Target, a restriction endonuclease sequence from an unclassified Acinetobacter: MNTSLIEVKDQFEVKYAVIGTFNTSQHASNLSQINIKFITVDNENIRPSFDLNFHSLNTGKIYQLI

Starting antibody Fv: VH: EVQLVESGGGLVQPGGSLRLSCAASGFTLSEYVMNWVRQAPGKGLEWVGFIRSESSGGTTEYSTSVKGRFTISRDNSKNTLYLQMNSLRAEDTAVYYCARLGATEPGGFWGQGTLVTVSS VL: DIQMTQSPSSLSASVGDRVTITCRASSSVNYLHWYQQKPGKAPKLLIYDASHLQSGVPSRFSGSGSGTDYTLTISSLQPEDFATYYCQQNNISSRTFGQGTKLEIK

The predicted pose of the binder on its target:
């Protein structure tokens, strides 16, 4: 499983460093959003929705890649 | 131990108002999306609405069946969730549950329910 | 609101039978859960995120599906499985339940 620390922001523009899990190695240099399997925030694995944002079901926060 | 305890149900006339409470223990209620779900006698579950965590802005969403009549709120100092029901109708008769419906949490957490009867 | 339609609305089956219940969403959903509710009790979570078995739930329960079409399967029906089953979707603005499937044991 390929993981990396990535930067996201919530719907209020607050920035966070979160763990991203990717379908491919991060050093493969393809950073398209379709390579992100999920982000992990407070033990919640959050998959991207159709808009490529990450919607926490536990809290209601919406994370967007920066 | 997570517990949710609803109260405030009872008999009310059509057009009346009632406020339900849900006391939470074992967790900080304002950190989670909290839901109201109802079930009319002999019928299925119907989601009523939710309130988002404080850090997500504490915004609310409602089903179309109650929007404009019901209001969800919380009092963080009492760790308590509320449902204010106005302009009540016979079809609002149901057992009302408060619930934490997380995607990855063990068990999901539901209260025991409180009965609201709307009748002349 | 996303509509969740379960099939069948009710069924009768015998102990040992394989039972399948389906849930169709009016549009694609990210998260789909299955609940069991016995008379007089609050619902219990069985399956989360389509296929993950909740802790303490017997392995005869399983779930599958994606997008708009989901199934709950009981591989060998037991007497304690008499209940009503609900699918439920989570999205950013709602938590919609299916209308329920009542399972009766012959």
């Amino acid at each position: 499983m390929n993981t990396s620390l990535i930067e996201v922001k919530d719907q209020f523009e607050v920035k966070y460093a979160v763990i991203g899990t990717f379908n491919t190695s991060q050093h493969a240099s393809n950073l398209s959003q379709i390579n992100i399997k999920f982000i992990t925030v407070d033990n919640e694995n959050i998959r991207p929705s159709f808009d490529l944002n990450f919607h926490s079901l536990n809290t209601g926060k919406i994370y967007q890649l920066i | 131990e997570v517990q949710l305890v609803e109260s405030g149900g009872g008999l009310v006339q059509p057009g009346g108002s009632l406020r339900l409470s849900c006391a939470a223990s074992g967790f900080t209620l304002s950190e989670y999306v909290m839901n109201w779900v109802r079930q009319a006698p002999g019928k299925g579950l119907e989601w009523v609405g939710f309130i988002r965590s404080e850090s997500s802005g504490g915004t609310t969403e409602y089903s179309t069946s109650v929007k404009g009549r019901f209001t969800i709120s919380r009092d963080n100092s009492k760790n308590t969730l509320y449902l204010q029901m106005n302009s009540l109708r016979a079809e609002d008769t149901a057992v009302y549950y408060c619930a934490r419906l997380g995607a990855t949490e063990p068990g999901g957490f539901w209260g025991q329910g409180t009965l609201v009867t709307v009748s002349s | 609101d996303i509509q969740m339609t379960q099939s069948p609305s009710s069924l009768s089956a015998s102990v040992g039978d394989r039972v399948t219940i389906t849930c169709r969403a009016s549009s694609s959903v990210n998260y789909l859960h299955w609940y069991q509710q016995k008379p007089g009790k609050a619902p219990k979570l069985l399956i989360y995120d389509a296929s993950h078995l909740q802790s303490g739930v017997p392995s005869r329960f399983s779930g599958s599906g994606s997008g708009t079409d989901y199934t709950l399967t009981i591989s060998s029906l037991q007497p304690e499985d008499f209940a009503t089953y609900y699918c439920q979707q989570n999205n950013i603005s709602s938590r919609t339940f299916g209308q329920g499937t009542k399972l009766e044991i012959k």

The site spans the target's loops and strands from Asn43 to Phe50 and from His55 to Ile62, with Gln11 and Phe12 alongside. Initially, the heavy chain engages target Leu57 to Lys61, and the light chain meets target Arg47, His55 and Leu57. Antibody residues are labelled heavy or light and numbered sequentially along each chain. All structures and effects on binding are computed, not measured. Each variant is compared with the parent sequence, the best design up to that point.

## Heavy E31D and S56A, light S93Y

Heavy Glu31 grazes target Asn58 and Thr59, while heavy Ser56 packs against target Gly60 and Lys61 and hydrogen-bonds to the Thr59 and Lys61 backbone. Light Ser93 has no steady contact. The variant is predicted to bind much more tightly and becomes the parent sequence. Heavy Ala56 keeps the packing without the hydrogen bonds, and contacts at the other positions are unchanged, leaving the gain unexplained.

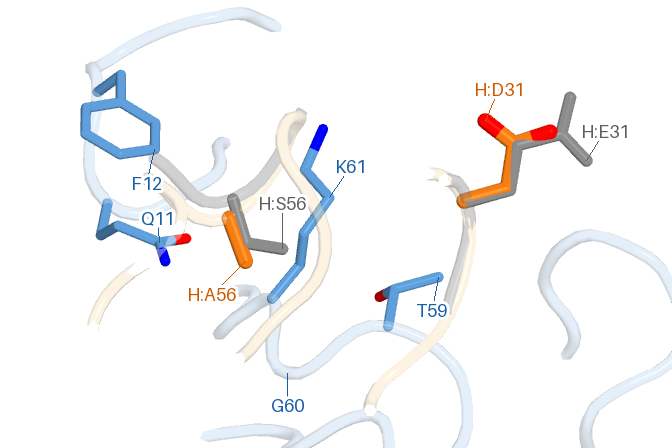
Heavy S56A and E31D near target Thr59, Gly60 and Lys61, with old side chains gray, new ones orange and target residues blue. Throughout, dashed lines are the polar contacts of just the one model drawn; some don't hold up in repeat predictions, and the text doesn't count them.

## Heavy E105D, light N91S

Heavy Glu105 in CDR-H3 brushes target Asn58, and light Asn91 in CDR-L3 brushes target Leu57. When both are shortened, predicted binding improves, and the mutations are carried forward. Heavy Asp105 has no steady contact and light Ser91 remains marginal, so the contacts offer no clear reason.

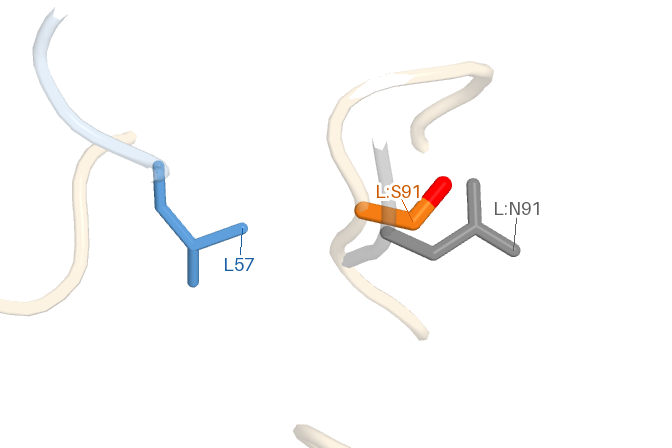
Light N91S beside target Leu57.

## Heavy V33R and G57M, light D49R

Heavy Val33 bonds backbone to backbone with target Asn58 and packs against Asn58 and Thr59. Heavy Gly57 grazes target Phe12, and light Asp49 forms a salt bridge with target Arg47. Together, the mutations sharply reduce predicted affinity. No reliable pose emerges. Charge repulsion between light Arg49 and target Arg47 is one plausible cause, crowding at heavy 33 or 57 another.

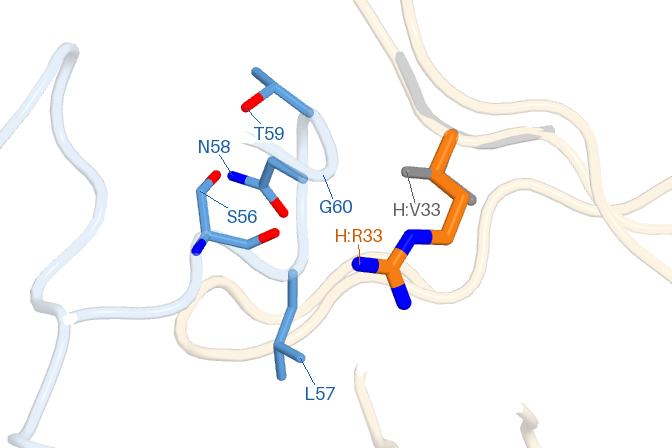
Heavy V33R near target Asn58 and Thr59, with the variant laid onto the parent's pose.

## Heavy V33A and A56S, light N30Y

Heavy Val33 rests on target Asn58 and Thr59, and heavy Ala56 on target Gly60 and Lys61. Light Asn30 bonds through its backbone to target Arg47 and packs against Phe50. The predicted outcome is a large loss of affinity. The complex cannot be placed with confidence. Reduced packing at heavy 33 or a bulky ring at light 30 could be responsible.

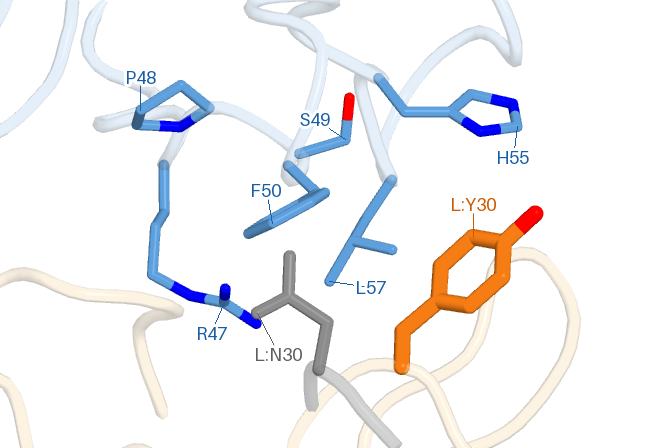
Light N30Y near target Arg47 and Phe50.

## Heavy S53I, light N30G and I92V

Heavy Ser53 packs against target Thr59 and bonds to its backbone through both main chain and hydroxyl. Light Asn30 contacts target Arg47 and Phe50, and light Ile92 covers target His55, Gly60 and Ile62. This variant is expected to bind far less tightly than the parent sequence. Its pose is uncertain. Isoleucine may crowd target Thr59, while both light-chain mutations remove packing surface.

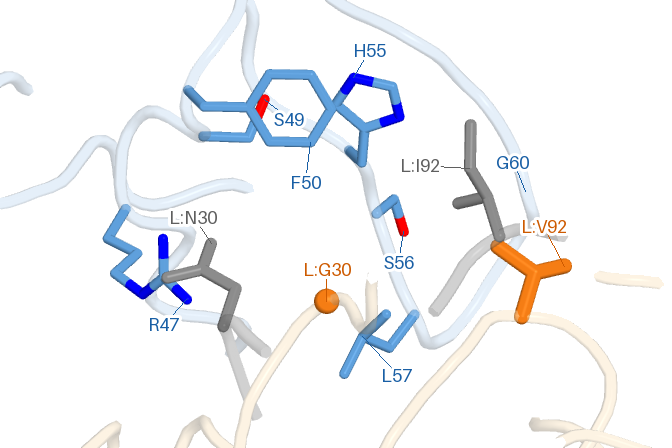
Light N30G and I92V near target Arg47, Phe50, His55 and Gly60.

## Light N90Y, I92K and Y93R

In CDR-L3, light Asn90 packs against target Leu57, light Ile92 against target His55, Gly60 and Ile62, and light Tyr93 now against target His55. Against the parent sequence, the variant is predicted to bind more weakly. Light Tyr90 still meets Leu57, but light Lys92 retains only His55 and light Arg93 has no steady contact. Charged side chains probably cover this partly nonpolar patch less well.

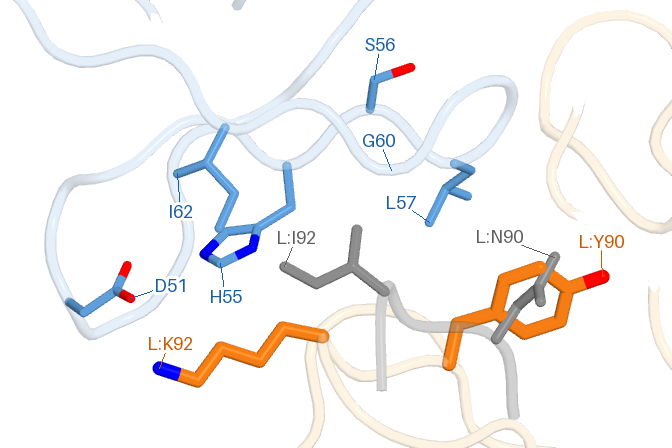
Light I92K and N90Y near target His55, Leu57, Gly60 and Ile62.

## Heavy S53E, light N90R

Heavy Ser53 bonds to the target Thr59 backbone, and light Asn90 lies against target Leu57. With both mutations introduced, predicted binding declines steeply. The pose shifts: heavy Glu53 sits on target Ser49, light Arg90 grazes target Asp51, and light Ser28 loses target Phe50. The original positions seem unable to accommodate one or both long, charged side chains.

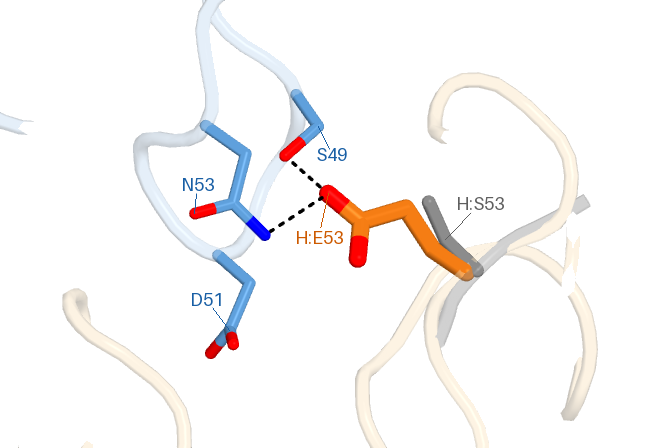
Heavy S53E near target Ser49, Asp51 and Asn53, with the old binder laid onto the new pose.

## Heavy S55N and G57Y, light Y31L

Heavy Ser55 and Gly57 lie at the edge of target Phe12, with Ser55 also near target Lys61. Light Tyr31 hydrogen-bonds to the target Arg47 backbone and packs against Arg47 and Leu57. The combination strongly lowers computed affinity. No dependable pose is found. Leucine lacks the hydroxyl and ring that link these parts of the target, although tyrosine at heavy 57 may also disturb CDR-H2.

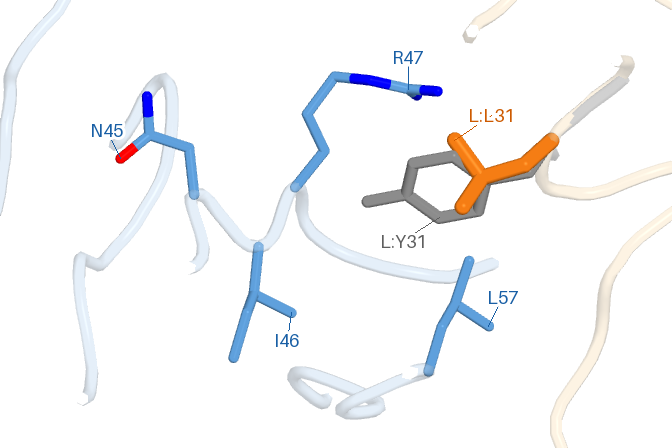
Light Y31L near target Arg47 and Leu57, with the variant laid onto the parent's pose.

## Heavy G57F, light D49N

Heavy Gly57 makes glancing contact with target Phe12, and light Asp49 pairs with target Arg47. The prediction is a large drop in affinity, again without a trustworthy pose. Asparagine removes the salt bridge's negative charge, and phenylalanine may not fit the glycine's place in the loop. Neither effect is isolated.

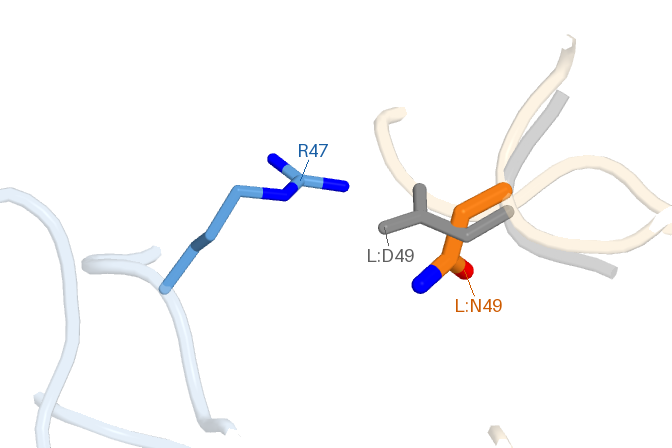
Light D49N beside target Arg47, with the variant laid onto the parent's pose.

## Heavy G102K and T104S

In CDR-H3, heavy Gly102 brushes target Leu57 and Asn58, and heavy Thr104 brushes Asn58. The variant is expected to bind much less tightly. Heavy Lys102 finds no steady partner, and heavy Ser104 only skims target Glu44 and Asn45. These small contact changes do not explain the loss, which may reflect altered loop shape.

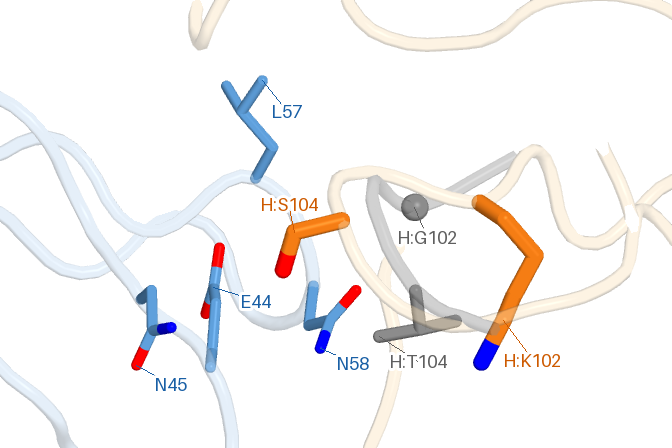
Heavy T104S and G102K near target Glu44, Asn45, Leu57 and Asn58.

## Light N30M and R95Y

Light Asn30 contacts target Arg47 and Phe50, and light Arg95 hydrogen-bonds to the target Leu57 backbone. Relative to the parent sequence, predicted binding is far weaker. Light Met30 keeps the backbone bond to Arg47 but trades Phe50 for target Ser49 and His55. Light Tyr95 packs against Leu57 without bonding, and light Ile92 loses target Ile62. The missing hydrogen bond and rearranged packing may both contribute.

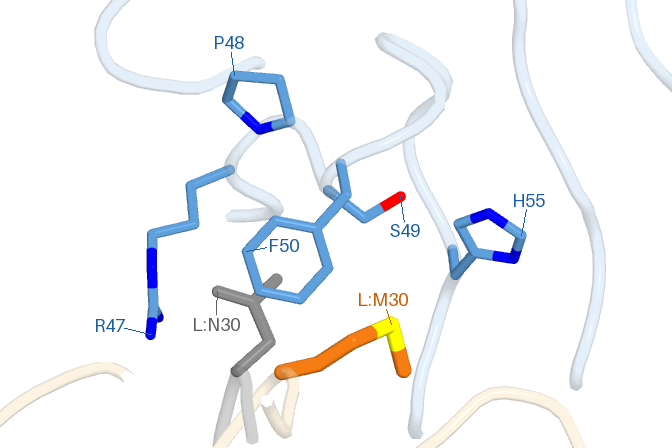
Light N30M near target Arg47, Ser49, Phe50 and His55.

## Heavy S53A and A103T, light N90L

Heavy Ser53 bonds to target Thr59. Heavy Ala103 and light Asn90 both pack against target Leu57, and the Ala103 backbone bonds to target Asn58. With these mutations, predicted binding improves, and the variant becomes the parent sequence. Heavy Ala53 keeps the packing and main-chain bond, suggesting that the hydroxyl is dispensable. Heavy Thr103 adds a hydrogen bond to target Glu44, while light Leu90, now joined by light Arg95, packs against Leu57. The new bond and a more nonpolar setting for Leu57 are both plausible contributors.

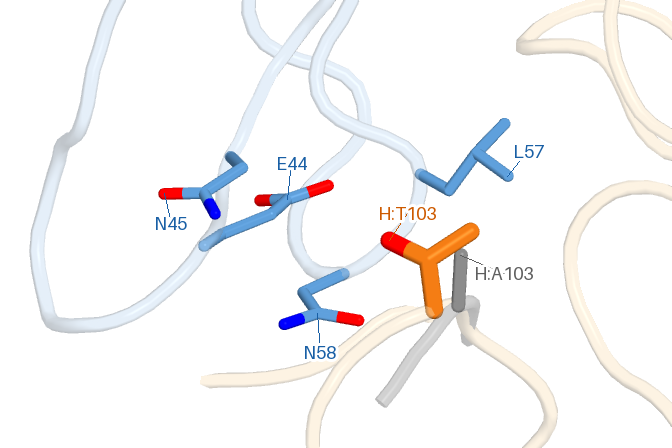
Heavy A103T near target Glu44, Leu57 and Asn58.

## Heavy D31E and L101E, light L90Y

Heavy Asp31 grazes target Asn58 and Thr59, heavy Leu101 has no steady contact, and light Leu90 lies against target Leu57. The set markedly reduces predicted affinity. Heavy Glu31 loses contact, heavy Glu101 approaches Leu57, and light Tyr90 still packs there. Light Ser28 loses target Phe50, and light Asn30 loses hydrogen bonds to target Arg47 and Pro48. The larger ring may displace CDR-L1, or the new charge may sit poorly beside Leu57.

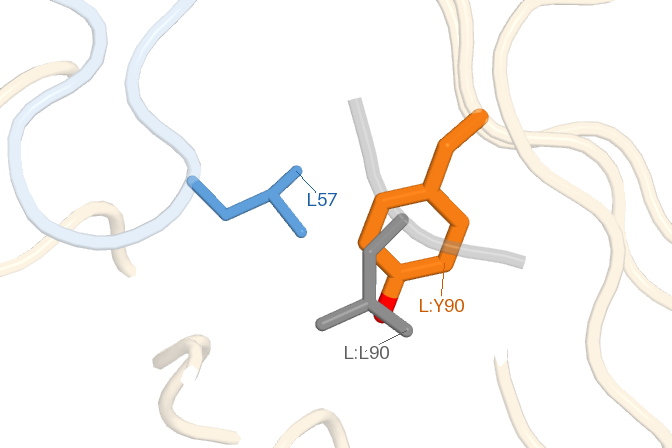
Light L90Y beside target Leu57.

## Heavy Y32R and T103V

Heavy Tyr32 brushes target Asn58, while heavy Thr103 bonds to target Glu44 and Asn58 and packs against Leu57. Predicted affinity is essentially unchanged, and the parent sequence stays. Heavy Arg32 packs against Asn58 and bonds to its side chain and backbone. Heavy Val103 keeps only the Leu57 packing, and light Asn30 loses its bond to target Pro48. The gains and losses may cancel.

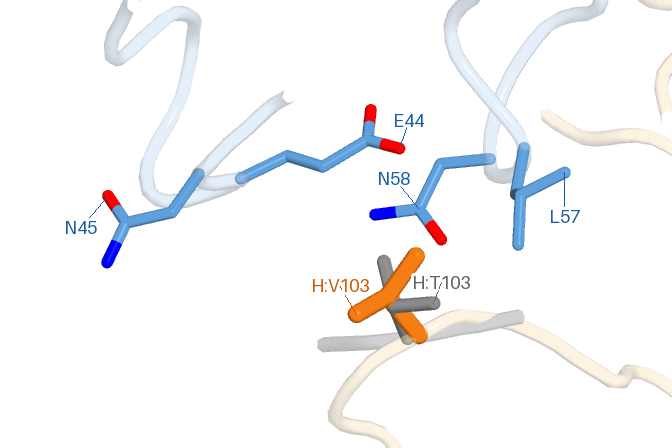
Heavy T103V near target Glu44, Leu57 and Asn58.

## Heavy A56S, light N30L

Heavy Ala56 rests on target Gly60 and Lys61. Light Asn30 bonds to target Arg47 and the Pro48 backbone and packs against Phe50. The variant is expected to bind about as tightly as the parent sequence, which is retained. Heavy Ser56 regains its bonds to the target Thr59 and Lys61 backbone. Light Leu30 keeps the main-chain bond and packs against target Arg47, Ser49 and Phe50. Heavy Arg52 loses its packing on Gly60, and light Tyr31 its packing on Arg47, so the exchanges appear to balance.

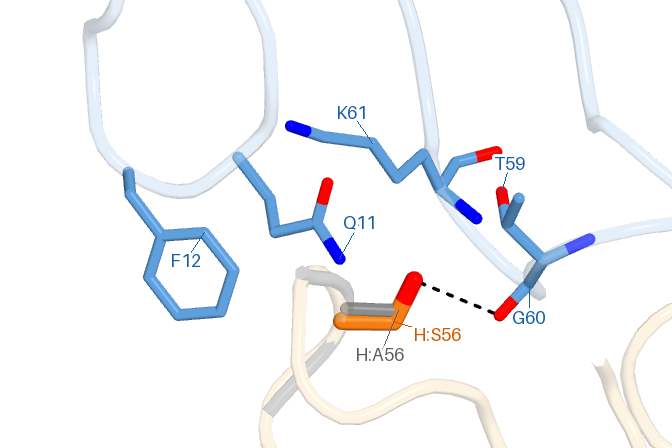
Heavy A56S near target Thr59, Gly60 and Lys61.

## Resulting design and target preferences

The best design carries heavy E31D, S53A, S56A, A103T and E105D, with light N90L, N91S and S93Y. It has a confidently modelled interface and is predicted to bind far better than the starting antibody.

Final sequence: VH: EVQLVESGGGLVQPGGSLRLSCAASGFTLSDYVMNWVRQAPGKGLEWVGFIRAESAGGTTEYSTSVKGRFTISRDNSKNTLYLQMNSLRAEDTAVYYCARLGTTDPGGFWGQGTLVTVSS VL: DIQMTQSPSSLSASVGDRVTITCRASSSVNYLHWYQQKPGKAPKLLIYDASHLQSGVPSRFSGSGSGTDYTLTISSLQPEDFATYYCQQLSIYSRTFGQGTKLEIK

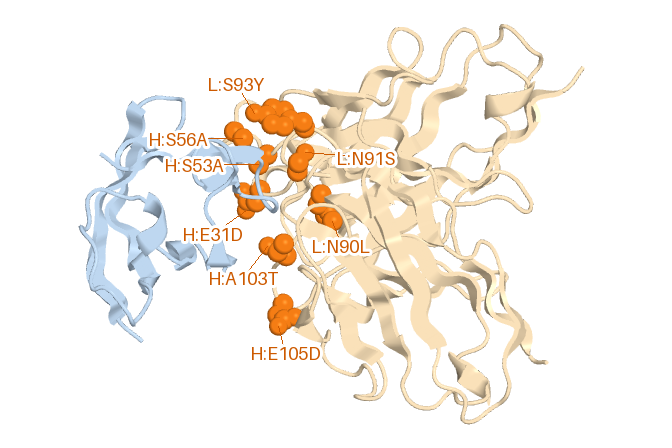
The final complex, with the target pale blue, the binder pale orange and side chains that differ from the start as orange spheres.

Because the mutations come in groups, single-position preferences are inferences. Around target Leu57, the predictions favor leucine at light 90, threonine at heavy 103, which also reaches target Glu44, and arginine at light 95 to bond with the target backbone. At target Arg47, they favor the negative charge of light Asp49 and the ring and hydroxyl of light Tyr31. Light 30 accommodates asparagine or leucine, each touching target Phe50.

Along target Asn58 to Lys61, the predictions favor compact side chains and backbone pairing: valine at heavy 33, and alanine or serine at heavy 53 and 56. Light Ile92 supplies nonpolar cover for target His55, Gly60 and Ile62. They disfavor variants that replace heavy Gly57 or Gly102 with large residues, enlarge heavy 53, remove the charge opposite target Arg47, or put tyrosine or arginine at light 90 or lysine at light 92.